User: The target is a putative thioesterase superfamily protein from Pseudodesulfovibrio, possibly just one domain of it.

Target sequence: MRQTIPNPFEDGECFFCGPSNEDGLKLEFFYDAEREEVSCDYVPERRFQGQGTVFHGGMQMGLLDEAMWWAGYAVTGIMQAVTVGAKFRFLRPVFIGKPVRIFCKVKKFEGNSIKLAGWIENAEGRKCTAVRGEFRVIGDDRYAQVVRGE

The starting minibinder has 74 residues: GVKITKLPGSPKMDEKTSKKVLKEFKRKLKKSKNKKLRPFFYDLKGKTFFVVLNNGILDIYVDGKVYKYFVEIN

Here is the predicted structure of the unmutated complex.
Amino acid sequence: MRQTIPNPFEDGECFFCGPSNEDGLKLEFFYDAEREEVSCDYVPERRFQGQGTVFHGGMQMGLLDEAMWWAGYAVTGIMQAVTVGAKFRFLRPVFIGKPVRIFCKVKKFEGNSIKLAGWIENAEGRKCTAVRGEFRVIGDDRYAQVVRGE
Amino acid sequence: GVKITKLPGSPKMDEKTSKKVLKEFKRKLKKSKNKKLRPFFYDLKGKTFFVVLNNGILDIYVDGKVYKYFVEIN
Repeated sequence: MRQTIPNPFEDGECFFCGPSNEDGLKLEFFYDAEREEVSCDYVPERRFQGQGTVFHGGMQMGLLDEAMWWAGYAVTGIMQAVTVGAKFRFLRPVFIGKPVRIFCKVKKFEGNSIKLAGWIENAEGRKCTAVRGEFRVIGDDRYAQVVRGE
Repeated sequence: GVKITKLPGSPKMDEKTSKKVLKEFKRKLKKSKNKKLRPFFYDLKGKTFFVVLNNGILDIYVDGKVYKYFVEIN
């Protein structure tokens, strides 16, 4: 059984998870303790159409980057982590209007490095898109510089 | 010992509830040898709490609210 991870951000303006961003997706992320996985449900919206009726690959990358942050937070409790890099594989098309589930799990946490694996499944349970990524834990002063432009 | 003090300005949790949640937190923290305690969910009386310790600040999420404490480990 998976449980909703409370959103720790005060301003609520993130495009993906922010509850206050009127133009955003307001995604909720869940943690499954038995599988040690974060997941999120989404139905691709027409405004994010790529070629034909295919859900834009850039939006899929954004969903996976967001899932990676949430997986790191669920496992470590650390908010002050930023993306260092990510490798994406597009295996099967994802279509506008067809529900998907985005998954991510922490593979390794050592020092300031969090390594993650994520993927998107279609309604048939088939893996459509995969990512391997790395986040870096940073100090509070450096984090403020990154997120606020200071 | 573990000393837990409510942060100024933080909401105050019901005393019976907070005692049970903080007891569970202390139990898990002791098992972790007072180190990198991962966040955890704790079910109590039909409510689910999400408990996070980071940089000496303990956040307890329940019912859309967060309750914050200083944690001192000696």

Where does it sit?

Reply: The site includes the target's loop from Q3 to P8, strand residues Y31 and E36, and a helix ending in Y73 to T76, followed by loop residues G77, I78 and Q80. All structures and effects on binding here come from prediction, not laboratory measurement. Each variant is built on and compared with the incumbent, the best design so far.

User: Binder V52, in the third strand, rests against target G77. What does V52->L do?

Reply: Predicted affinity decreases sharply, and no reliable pose emerges. Glycine has no side chain, so the binder lies close to the target's backbone here, probably too close for leucine's longer reach.

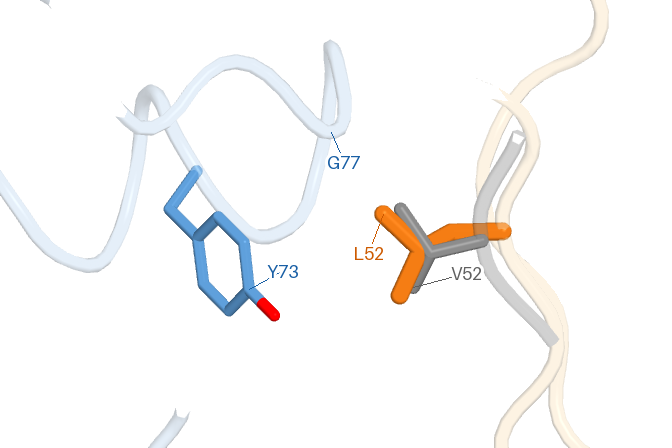
V52->L near target Y73 and G77, with the old side chain gray, the new one orange and target residues blue. Only one of the repeated predictions is pictured each time, with dashes for its possible hydrogen bonds; the discussion ignores those that don't recur across predictions.

User: Binder T48, on the same strand, only grazes target Q3. What about T48->L?

Reply: There is a large decrease in predicted affinity, with the binder's placement left uncertain. So light a contact does not explain this. Losing threonine's beta branch, which suits strands, may matter.

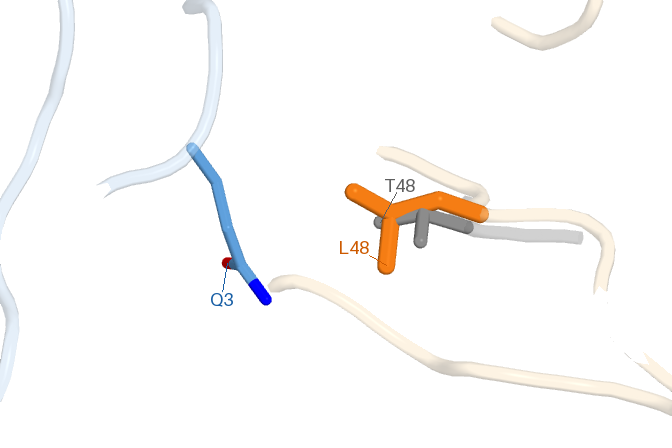
T48->L beside target Q3.

User: And T48->I, at that same light contact with Q3?

Reply: Predicted affinity increases, and this variant becomes the incumbent. I48 still only brushes Q3. Isoleucine is beta-branched like threonine and unlike leucine, so the likely benefit is a hydrophobic side chain that also supports the strand.

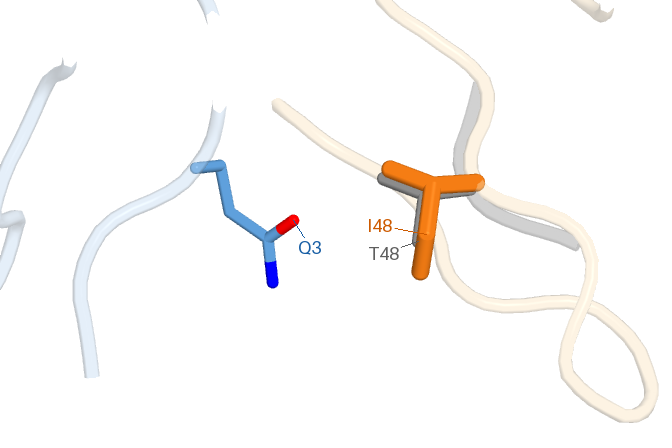
T48->I beside target Q3.

User: Binder F50, also in the third strand, lies against target I5, P6 and Y73. How does F50->W fare?

Reply: It increases predicted affinity and is carried forward with I48. W50 keeps those contacts, adds target A74 and forms a hydrogen bond to Y73. The larger ring probably fills this hydrophobic patch better, while offering an NH donor that phenylalanine lacks.

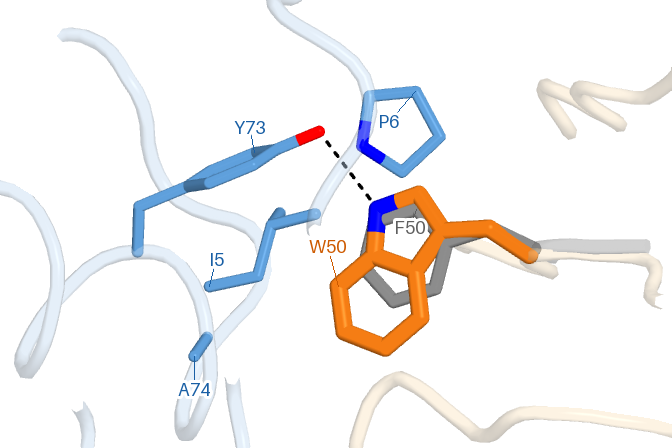
F50->W among target I5, P6, Y73 and A74.

User: Binder K45 is in a loop, with no steady target contact. What happens with K45->D?

Reply: Predicted affinity increases, so D45 joins the incumbent. It makes no steady contact either, but binder K36 now leans on target T76 and hydrogen-bonds to its backbone. The effect seems indirect, perhaps through loop shape or the binder's reduced positive charge.

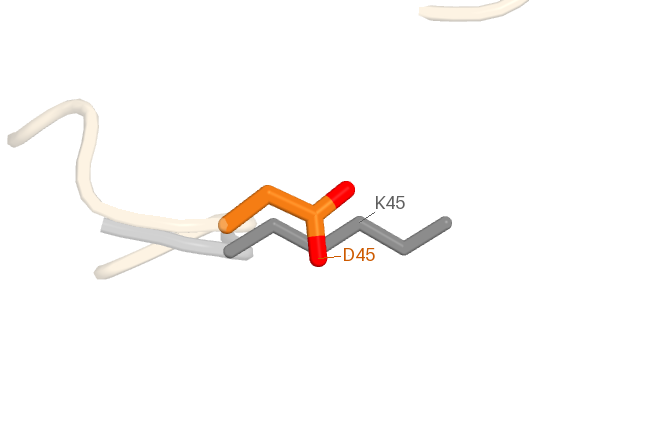
K45->D, with no target residue near enough to draw.

User: Binder K12 is another loop residue without lasting target contact. Does K12->I matter?

Reply: Predicted affinity is essentially unchanged, and the incumbent stays. I12 also fails to engage the target, so its hydrophobic side chain presumably has nothing to contribute there.

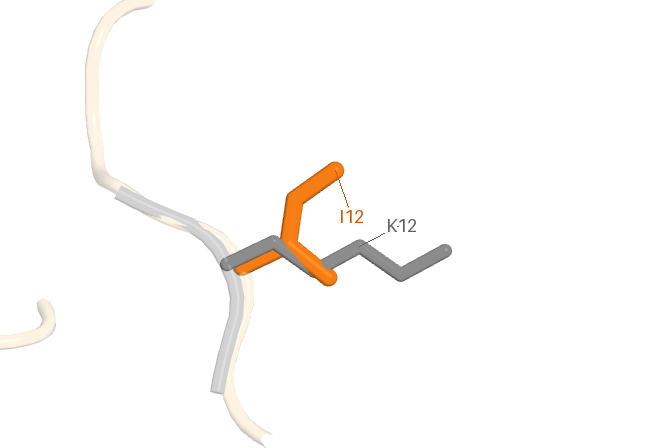
K12->I, with no target residue within drawing range.

User: In the incumbent, binder F41 in the second strand touches target Q3 and Y31. What does F41->Y give?

Reply: A steep decrease in predicted affinity. Y41 retains both contacts and adds hydrogen bonds to the backbone of target Q3 and T4, so the contacts alone do not account for the loss. One possibility is that this spot accommodates polar groups poorly, at a cost the new bonds cannot repay.

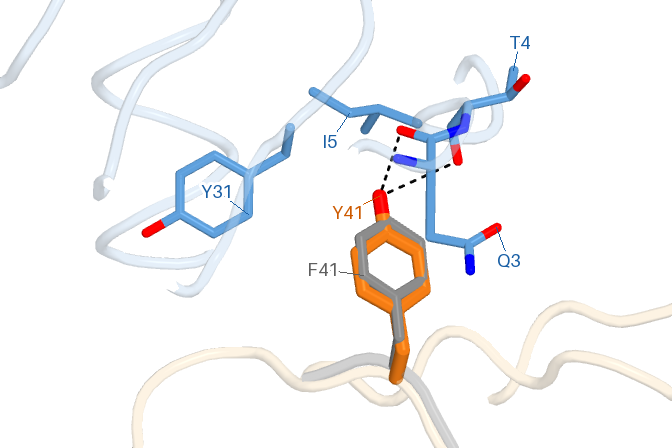
F41->Y near target Q3, T4, I5 and Y31.

User: Binder N54, in the third strand, sits against target G77 and I78. How about N54->S?

Reply: Predicted affinity holds about level, and N54 is retained. The shorter serine just skims target G77, I78 and Y143. Binder N55 picks up Y143, while binder K36 loses its contacts with T76 and I78. These changes may offset each other, or each may count for little.

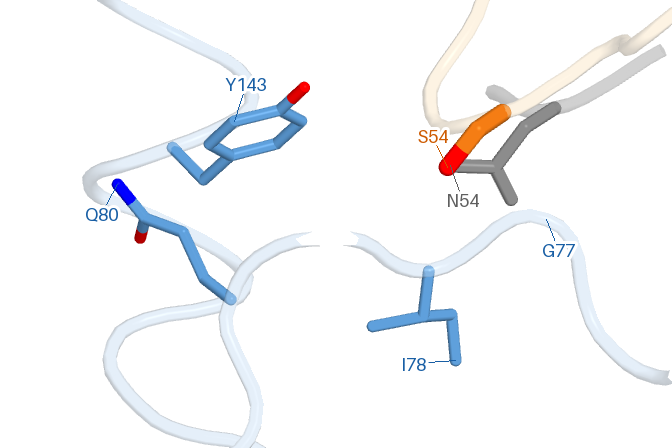
N54->S near target G77, I78, Q80 and Y143.

User: What if binder F41, against target Q3 and Y31, gets the edit F41->E?

Reply: Predicted affinity decreases greatly, and the complex has no dependable pose. Glutamate removes the ring and brings a charge that is costly to shield from water. Together with tyrosine, it suggests that this position favors a wholly nonpolar side chain.

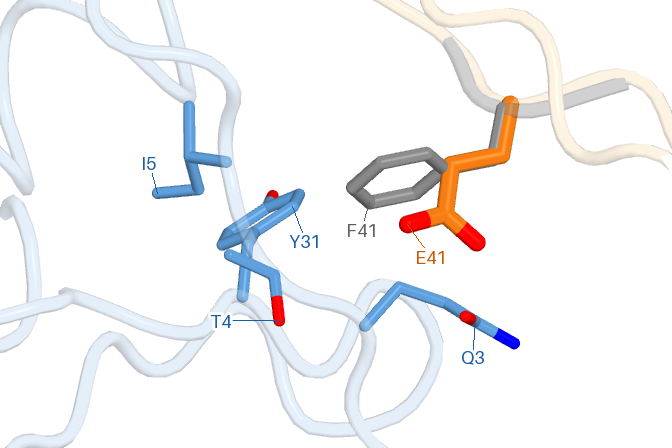
F41->E overlaid on the incumbent's pose, near target Q3, T4, I5 and Y31.

User: Binder P39, in a loop, nestles against target A74, V75, T76 and G77. What comes of P39->F?

Reply: The result is a large decrease in predicted affinity, without a convincing placement. Proline's compact ring probably fits the end of the target's helix while stiffening the binder's loop. Phenylalanine offers neither that shape nor that restraint.

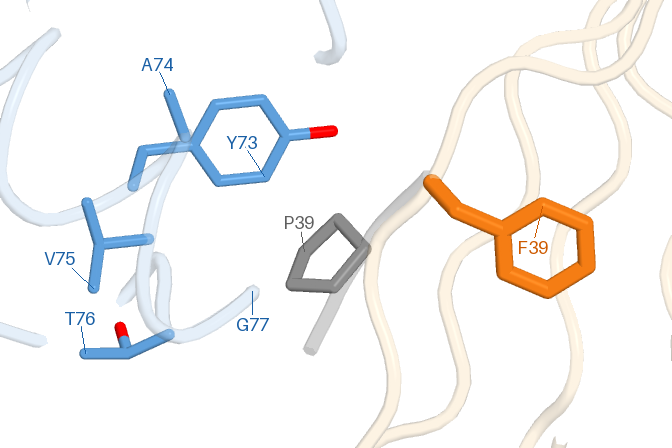
P39->F overlaid on the incumbent's pose, near target Y73 through G77.

User: Back at binder V52, facing target G77, what about V52->F?

Reply: Predicted affinity decreases steeply, and the pose is unresolved. As with leucine, the side chain likely needs more room than the target's backbone leaves.

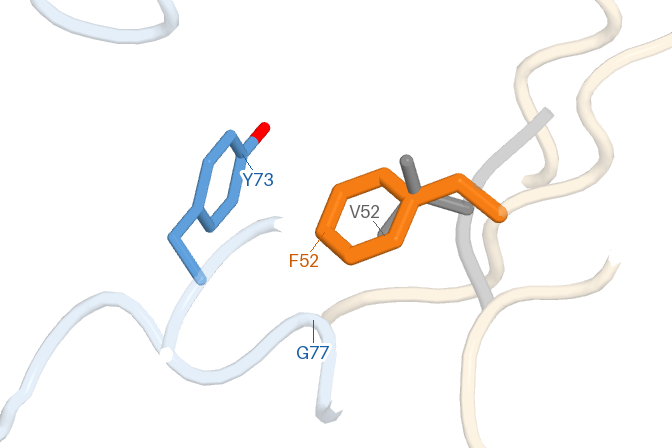
V52->F near target Y73 and G77.

User: How does P39->K affect the binder's contact with target A74 through G77?

Reply: Here predicted affinity decreases heavily, with no trustworthy arrangement of the two chains. Lysine is long, flexible and charged, plausibly a poor substitute for a small rigid ring in close contact.

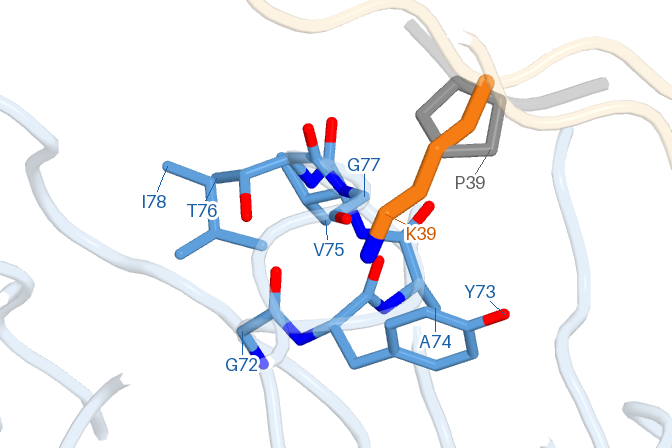
P39->K overlaid on the incumbent's pose, near target G72 through I78.

User: Binder R38, in the same loop, now forms a salt bridge with target E36 and touches V75. What does R38->I do?

Reply: It greatly decreases predicted affinity and leaves the pose in doubt. Isoleucine could in principle pack with V75, but it cannot pair with the glutamate. Losing that charge pairing is a likely cause.

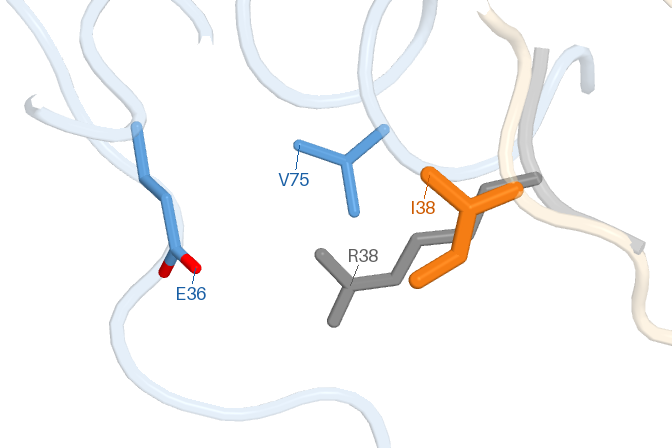
R38->I near target E36 and V75.

User: Binder W50 currently contacts target I5, P6, Y31, Y73 and A74, with a hydrogen bond to Y73. And W50->S?

Reply: Predicted affinity decreases sharply, and no clear binding position remains. Serine is far too small to span those residues. The order of tryptophan, phenylalanine and then serine suggests that broad aromatic coverage anchors the interface.

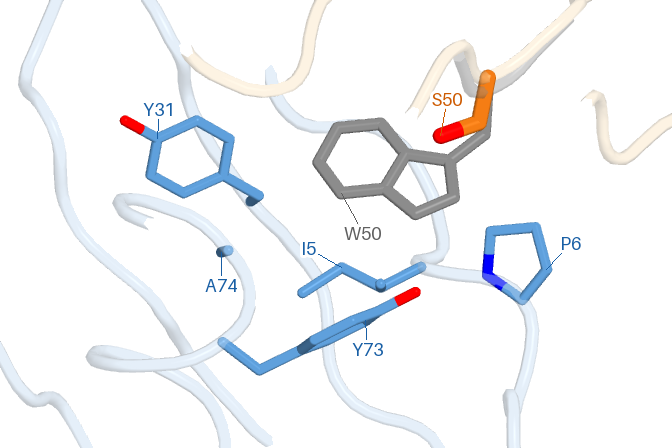
W50->S overlaid on the incumbent's pose, near target I5, P6, Y31, Y73 and A74.

User: What follows from V52->T, where the binder's valine meets target G77?

Reply: A large decrease in predicted affinity. T52 makes only faint contact with target Y73 and G77, and binder K36 lets go of T76 and I78. Threonine nearly matches valine's shape but swaps a methyl for a hydroxyl, so this position seems to need nonpolar character as well as small size.

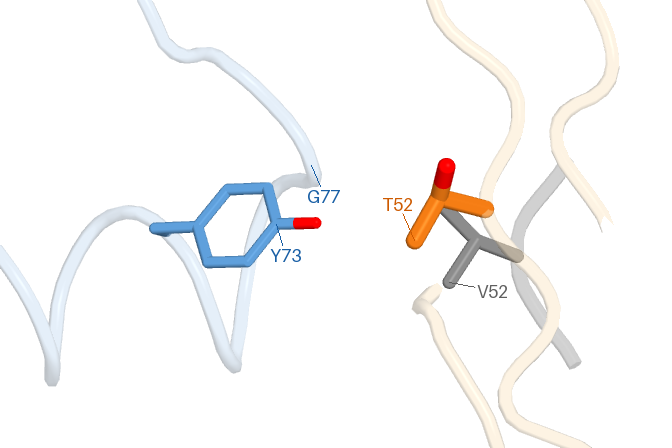
V52->T near target Y73 and G77.

User: Binder Y61, in the fourth strand, lies on target P6 and P8. What is the effect of Y61->S?

Reply: Predicted affinity decreases, though less severely than with serine at position 50. S61 keeps P6 but loses P8. Aromatic rings stack well against prolines, and serine is probably too short to cover both.

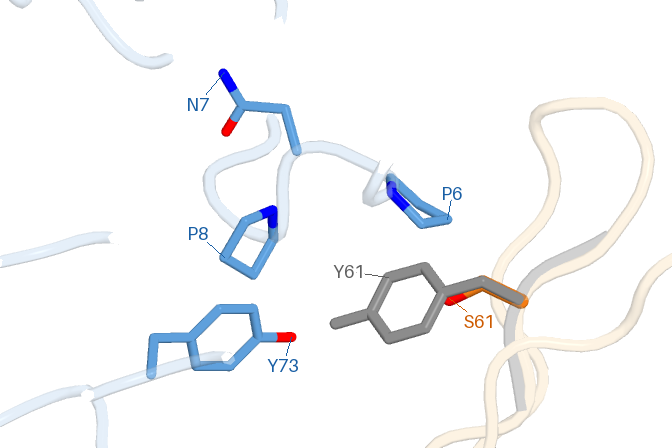
Y61->S near target P6, N7, P8 and Y73.

User: And P39->L, where the binder's proline meets target A74 through G77?

Reply: Predicted affinity decreases by a wide margin, with no settled pose. Leucine, phenylalanine and lysine all fare poorly here despite their different chemistry, which points to proline's compactness, its backbone restraint, or both.

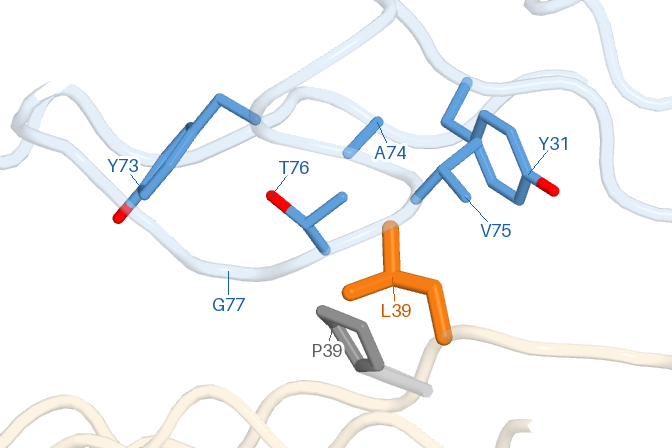
P39->L overlaid on the incumbent's pose, near target Y31 and Y73 through G77.

User: Which design is best overall?

Reply: The incumbent carrying K45->D/T48->I/F50->W. Its predicted affinity shows a large increase over the start, and its interface is modelled with confidence.

Final sequence: GVKITKLPGSPKMDEKTSKKVLKEFKRKLKKSKNKKLRPFFYDLDGKIFWVVLNNGILDIYVDGKVYKYFVEIN

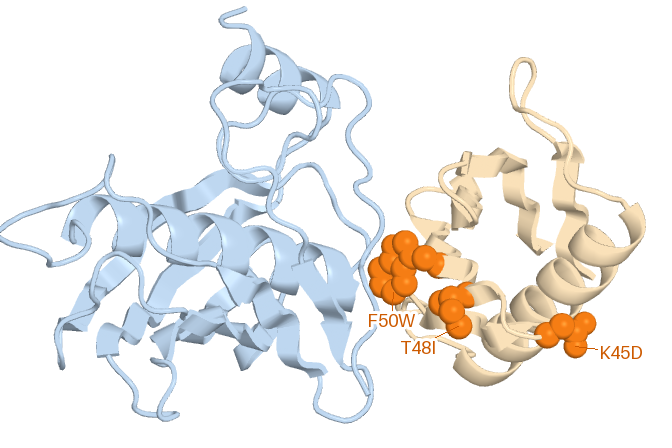
The final complex, with the target pale blue, the binder pale orange and side chains that differ from the start as orange spheres.

User: What does this target want from a binder?

Reply: The predictions favor a large aromatic at binder position 50, best tryptophan, covering target I5, P6, Y31, Y73 and A74 and hydrogen-bonding to Y73. Around it, they favor phenylalanine at 41 against Q3 and Y31, and tyrosine at 61 over P6 and P8. At the end of the target's helix they call for compact nonpolar residues, the binder's P39 and V52, with binder R38 pairing with target E36 nearby.

Beta-branched isoleucine at binder position 48 and aspartate at 45 help, probably indirectly. Positions 12 and 54 tolerate the edits tried, and binder K36's contacts can be lost without a net predicted cost.

The predictions argue against extra bulk at 39 or 52, polar groups at 41 or 52, leucine at 48, removing the charge at 38, and shrinking the aromatics at 50 and 61.